Tuning a minibinder against an AlpA family regulator

The target is an AlpA family transcriptional regulator from Marinobacter halophilus, or possibly one domain of it. Its binding site is mostly helical, with exposed aromatic side chains among several arginines.

Target sequence: MTAQTATAKSRPVVQSDLVTRKVGAEYLGVSETTFWRLAEFDPTFPPKIRLSPRRVAWRLKNLESWLSSREGA

Starting minibinder, 89 residues: SLLDRLDRQFDRLLDRVGREHGVRPDEARRLFDEAAREYLAMPDRKLGLRFLYSFIKQLVDDLEYDYGVSFDEERRRFDEIFEEAARQL

Predicted complex (target, then binder):
Amino acid sequence: MTAQTATAKSRPVVQSDLVTRKVGAEYLGVSETTFWRLAEFDPTFPPKIRLSPRRVAWRLKNLESWLSSREGA
Amino acid sequence: SLLDRLDRQFDRLLDRVGREHGVRPDEARRLFDEAAREYLAMPDRKLGLRFLYSFIKQLVDDLEYDYGVSFDEERRRFDEIFEEAARQL
Repeated sequence: MTAQTATAKSRPVVQSDLVTRKVGAEYLGVSETTFWRLAEFDPTFPPKIRLSPRRVAWRLKNLESWLSSREGA
Repeated sequence: SLLDRLDRQFDRLLDRVGREHGVRPDEARRLFDEAAREYLAMPDRKLGLRFLYSFIKQLVDDLEYDYGVSFDEERRRFDEIFEEAARQL
């Protein structure tokens, strides 16, 4: 058994993997209004995460996967 | 028109932010204008209304969060404008 393998130090390494509409749009290379239209109407688009009643975000890895899936279209 | 009414209402909201915080949000103005252009370009009027409503509501939510100001009254006015527009479809 290697108890020390869990030692990525359980450290609270905070790397944000959530992005706002603005950052997500920049990542995809589209306008914020196009990003929102994708989020509202494209059934293949990753679901948003509601952080609070007034705040939404997207998981960056999900946007990446979605973009990769469109390369095979 | 729908867009004229929405534009006036959104301008009043931004003016209120400017009075209360000393800076009028230029990015929110730009995003509203962009959404209006997208709405005009959409051939499906029902989907266009849904898009415009949801996007403007999100802009107002963002502004409320960023500036710590309640926009409940402005939301009601926006809702009234959109309800009338939807009845005309």

All structures and binding outcomes here are computed, not measured. Mutations are always in the binder, and residues belong to the binder unless marked as the target's.

What does L47→V + F55→T do, when L47 rests on target F41 and F55 on target R21, T33 and W36? It is predicted to weaken binding greatly. No reliable complex emerges. Threonine probably cannot fill the space left by the ring, though valine may share the blame.

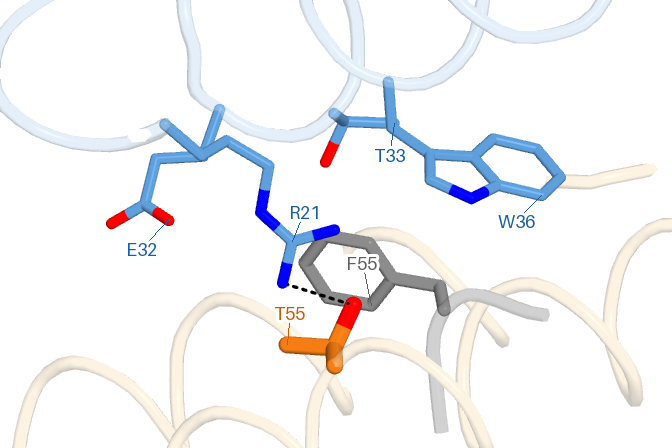
F55→T beside target R21, T33 and W36, with the old side chain gray, the new one orange and target residues blue. Only one of the repeated predictions is pictured each time, with dashes for its possible hydrogen bonds; some don't hold up in repeat predictions, and the text doesn't count them.

How does E27→A + R50→N fare, given that E27 pairs with target K22 near target E32, and R50 lies against target F41? The mutant is expected to be a weaker binder. Neither new residue keeps a steady contact, and F51 loses target T33. A new contact between M42 and target F41 apparently cannot compensate.

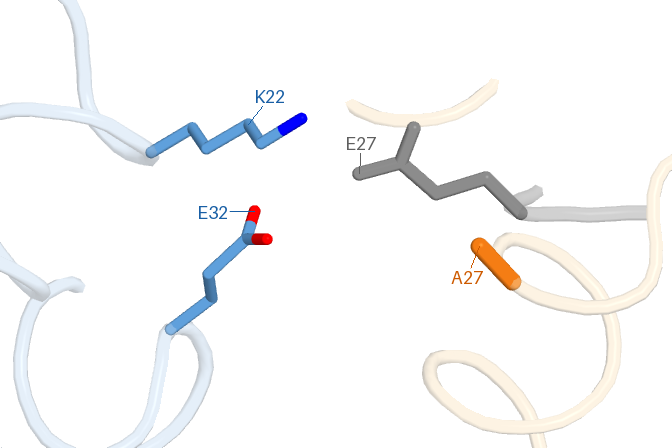
E27→A beside target K22 and E32.

What about L31→R + Q58→W, where L31 touches target E32 and Q58 touches target W36? By the model, this mutant is far less likely to bind. Its placement is uncertain, so crowding by the larger side chains is only a guess.

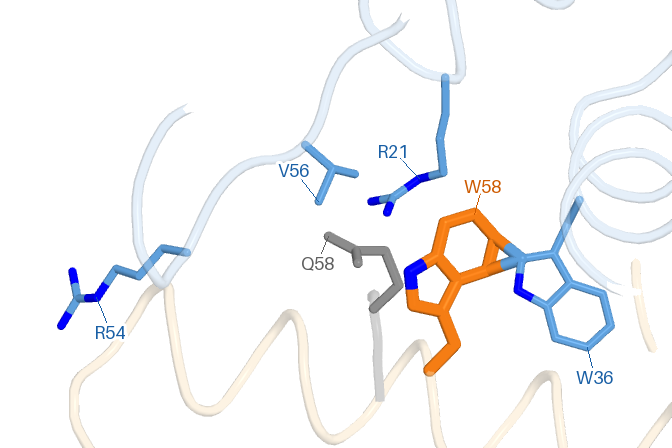
Q58→W with target W36, R54 and V56.

E34 grazes target S31 and T33, while D61 forms a salt bridge with target R54, so what follows from E34→Y + D61→F? Predicted binding is much worse. Trading two acids for rings may reduce attraction to this arginine-rich site, but there is no dependable structure to check.

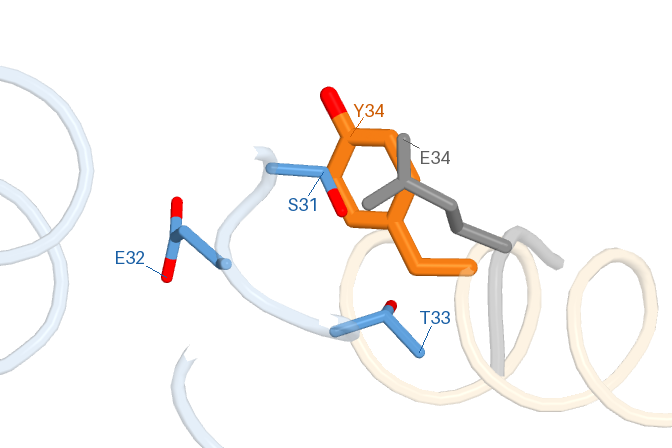
E34→Y near target S31, E32 and T33.

What happens with A35→W + F55→K, when A35 just reaches target T33 and F55 covers target R21, T33 and W36? Binding is predicted to weaken sharply, with no convincing arrangement of the chains. Lysine could repel target R21, and tryptophan may not fit.

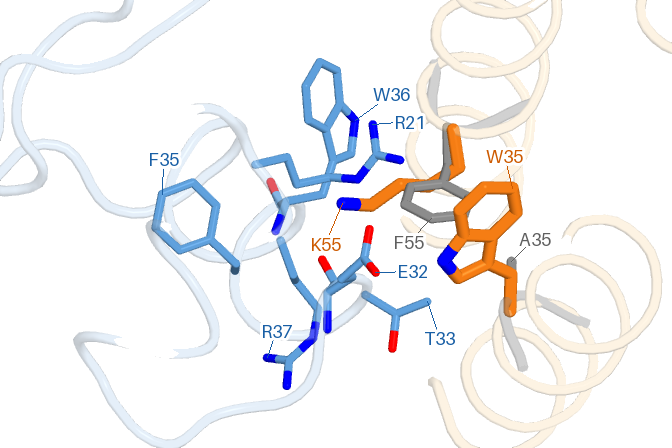
A35→W + F55→K overlaid on the starting pose, with target R21, T33 and W36.

Does D4→R + E34→A matter, with D4 off the interface and E34 skimming target S31 and T33? Predicted binding is about the same, and the starting design stays. R4 finds no partner and A34 only brushes target T33, suggesting that both positions are peripheral.

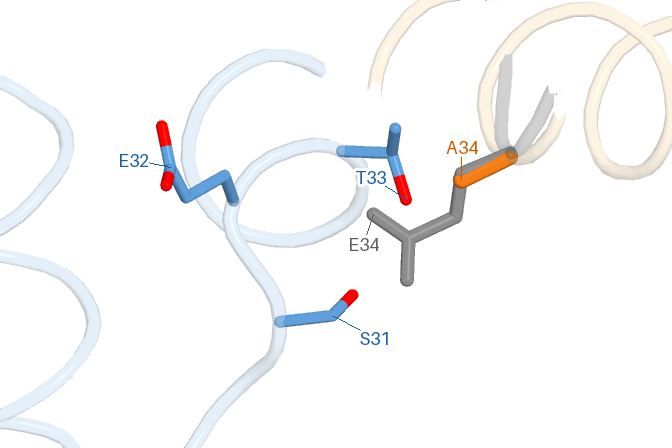
E34→A near target S31, E32 and T33.

How does L31→W + D61→L turn out, where L31 meets target E32 and D61 pairs with target R54? It is predicted to bind worse. W31 lies against target S31 and E32, hydrogen bonding to the latter, and R50, S54 and Q58 gain polar contacts. L61 still touches target R54 but loses the salt bridge. These mostly added contacts do not explain the decline.

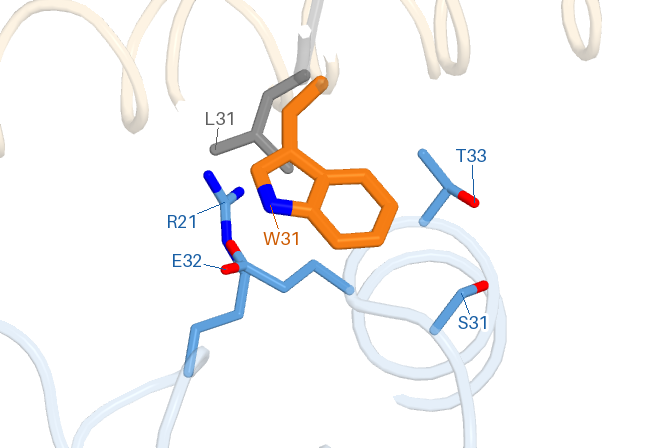
L31→W with target S31 and E32.

What comes of L47→I + D62→I, when L47 touches target F41 and D62 bridges target R21 and R55? A far weaker binder is expected. The model cannot place it reliably. Leaving two arginines without their shared acidic partner seems the likelier cause.

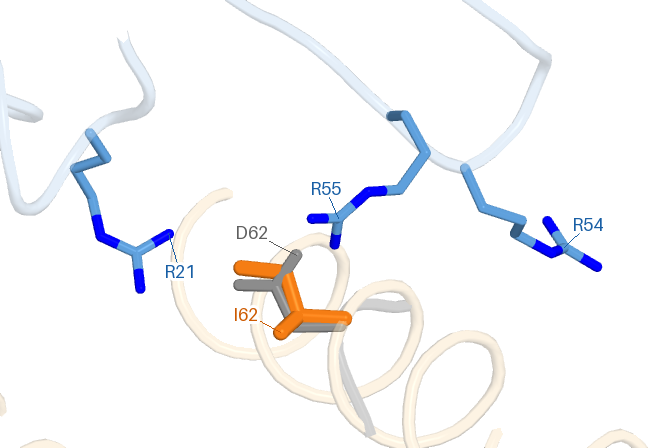
D62→I overlaid on the starting pose, with target R21, R54 and R55.

And D62→S + Y65→F, which changes that same aspartate and the tyrosine lying on target R55? This is predicted to weaken binding greatly. F65 keeps the packing, whereas S62 loses both salt bridges and merely grazes target R54. That again points to the charge at position 62.

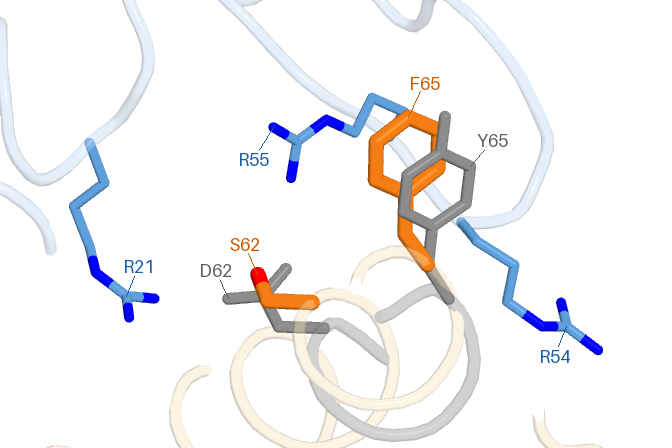
D62→S + Y65→F with target R21, R54 and R55.

What does E38→L + F51→Y change, given that E38 pairs with target R37 and F51 nestles among target T33, W36, R37 and F41? Predicted binding hardly moves, and neither mutation is kept. L38 packs against target T33 and R37. Y51 hydrogen bonds to the backbone of target T33 and retains the other ring contacts, so gains may offset the lost salt bridge.

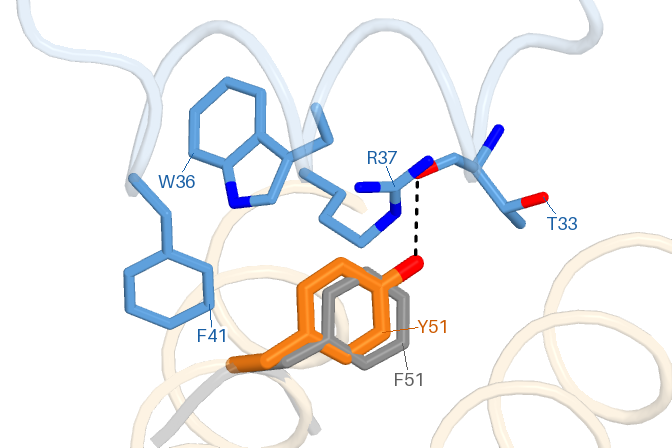
F51→Y among target T33, W36, R37 and F41.

With E64 paired to target R54 and Y65 resting on target R55, how does E64→Q + Y65→R do? It is less likely to bind, by the model. Q64 gives up the salt bridge. R65 hydrogen bonds to the backbone of target R54 but brings positive charge close to target R55, probably a net cost.

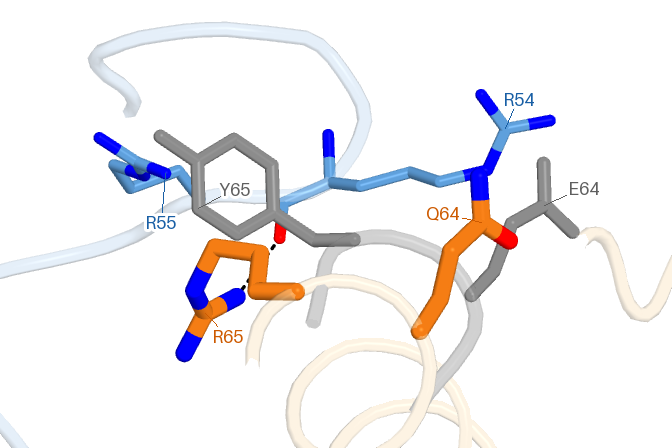
E64→Q + Y65→R beside target R54 and R55.

What if E38→I + F51→Q replaces the acid facing target R37 and the ring among target T33, W36, R37 and F41? The mutant is predicted to bind much worse, and no trustworthy complex results. Since the similar leucine and tyrosine pair was tolerated, loss of the ring is the main suspect.

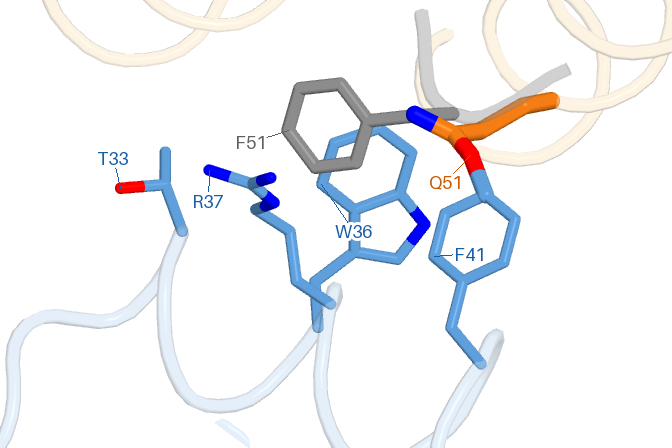
F51→Q among target T33, W36, R37 and F41.

Where does A35→Q + Y65→Q lead, with A35 at the edge of target T33 and Y65 against target R55? It gives what is expected to be a much weaker binder. The new contacts are unresolved, but glutamine may be too large at 35 or a poor substitute for the flat ring at 65.

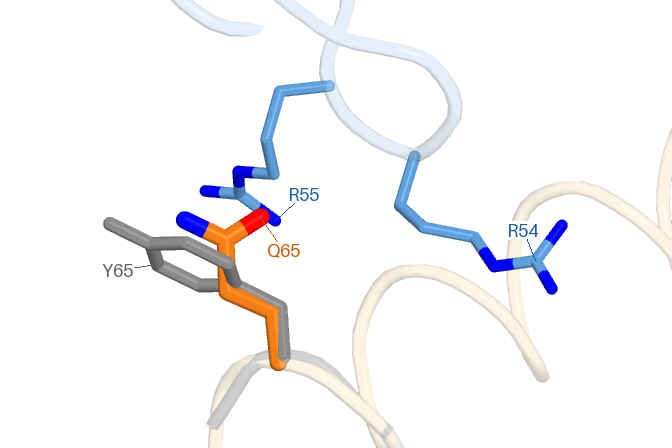
Y65→Q overlaid on the starting pose, with target R54 and R55.

What is the effect of E27→I + E38→A, where the glutamates pair with target K22 and R37, respectively? Binding becomes far less likely, by the model, which settles on no clear pose. Losing two salt bridges together may leave the binder's second helix poorly anchored.

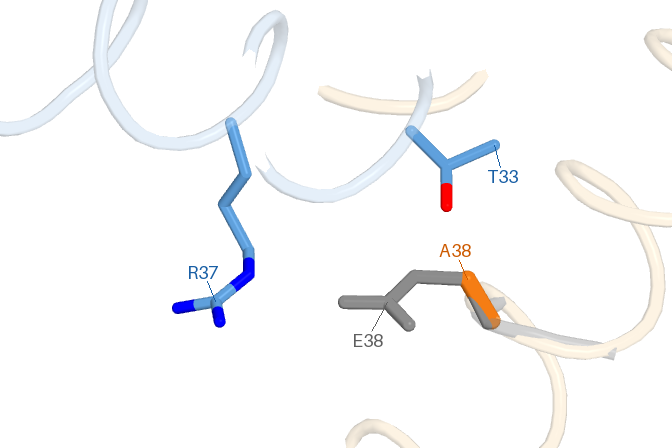
E38→A beside target T33 and R37.

How about A35→V + L59→F, at positions that only brush target T33 and R21, respectively? Predicted binding weakens greatly, and the docking is unreliable. Such faint original contacts explain little, though added bulk might disturb the binder's own packing.

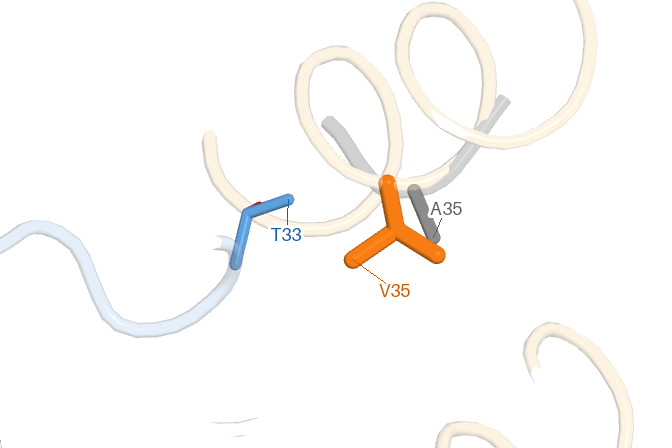
A35→V beside target T33.

What results from E27→L + D61→E, when E27 pairs with target K22 and D61 with target R54? This mutant is predicted to bind far worse, with no credible pose to inspect. Position 61 keeps its charge, so suspicion falls on 27, although glutamate's extra length could also matter.

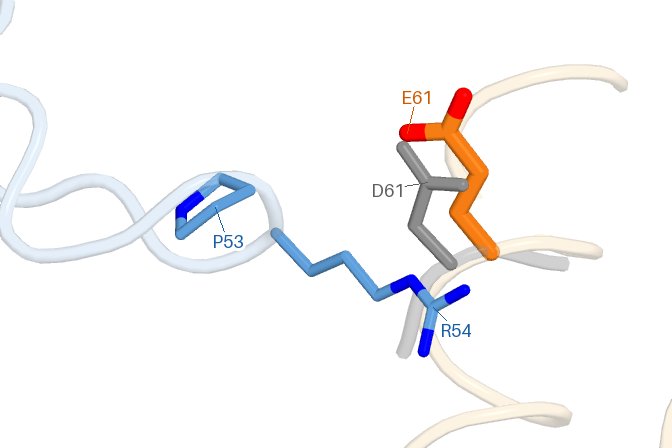
D61→E beside target P53 and R54.

How does E38→D + D61→Y fare, altering the acids that pair with target R37 and R54, respectively? It is predicted to strengthen binding and becomes the best design so far. D38 keeps its salt bridge and adds a hydrogen bond to target T33, while Y61 lies against target R54. R50 gains a salt bridge to target E40, and Q58 a hydrogen bond to the backbone of target R54. The shorter acid may fit more snugly, and aromatic rings often suit arginine, but neither mutation can be credited alone.

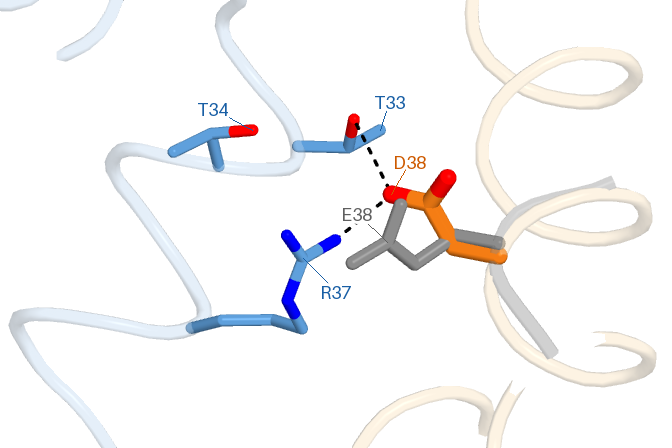
E38→D with target T33 and R37.

On this new background, what does A36→V + L47→E do, with A36 off the interface and L47 on target F41? Predicted binding is essentially unchanged, so the pair is dropped. V36 makes no lasting target contact, and E47 still touches target F41, suggesting that leucine is dispensable there.

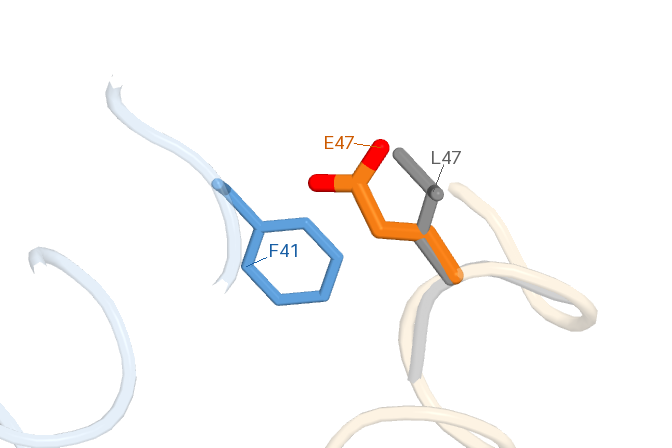
L47→E beside target F41.

What about L47→D + R75→V, where L47 touches target F41 and R75, initially near target R54, now has no steady target contact? The mutant is expected to be a stronger binder than the best design so far, and both mutations are kept. D47 still meets target F41 and V75 has no partner, so their contacts do not explain the gain. A more negative binder may simply suit this positive site.

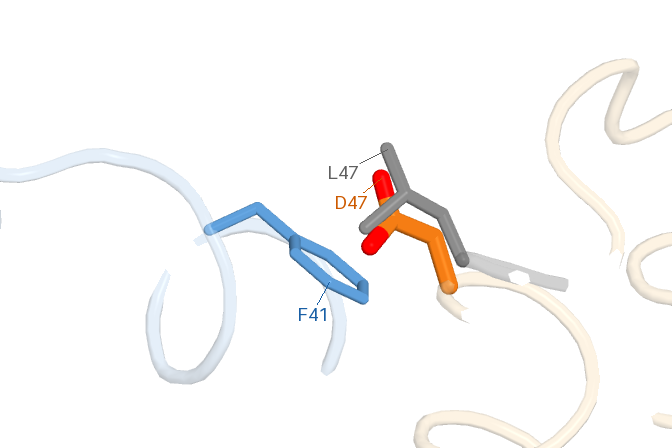
L47→D beside target F41.

The best design overall carries E38→D + L47→D + D61→Y + R75→V and is predicted to bind far better than the start, with a confidently modelled interface.

Final sequence: SLLDRLDRQFDRLLDRVGREHGVRPDEARRLFDEAARDYLAMPDRKDGLRFLYSFIKQLVYDLEYDYGVSFDEEVRRFDEIFEEAARQL

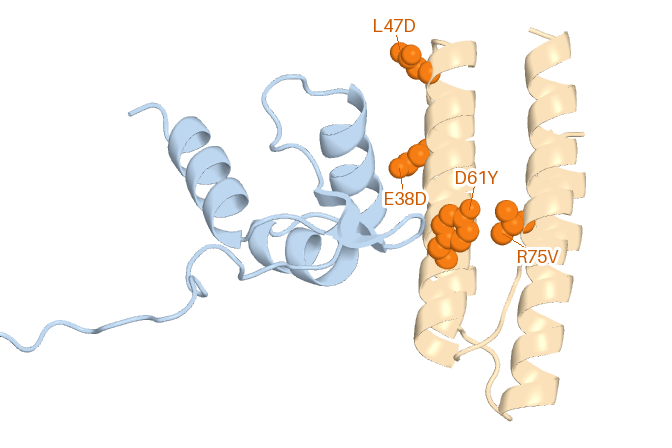
The final complex, with the target pale blue, the binder pale orange and the mutated side chains as orange spheres.

The predictions favor an aromatic center on the binder's third helix, with F51 and F55 around target T33 and W36, supported by S54 and Q58. Tyrosine appears acceptable at 51. Further along, Y61 and Y65 lay rings against target R54 and R55, while R50 pairs with target E40.

Around that center, they favor acids facing the target's positive residues: E27 for target K22, D38 for target R37, D62 for target R21 and R55, and E64 and D72 for target R54. Position 47 also accepts an acid. Because mutations came in pairs, single-position lessons remain inferences, but the predictions argue against removing the rings at 51, 55 or 65, neutralizing 27 or 62, enlarging A35, or placing positive charge beside the target's arginines.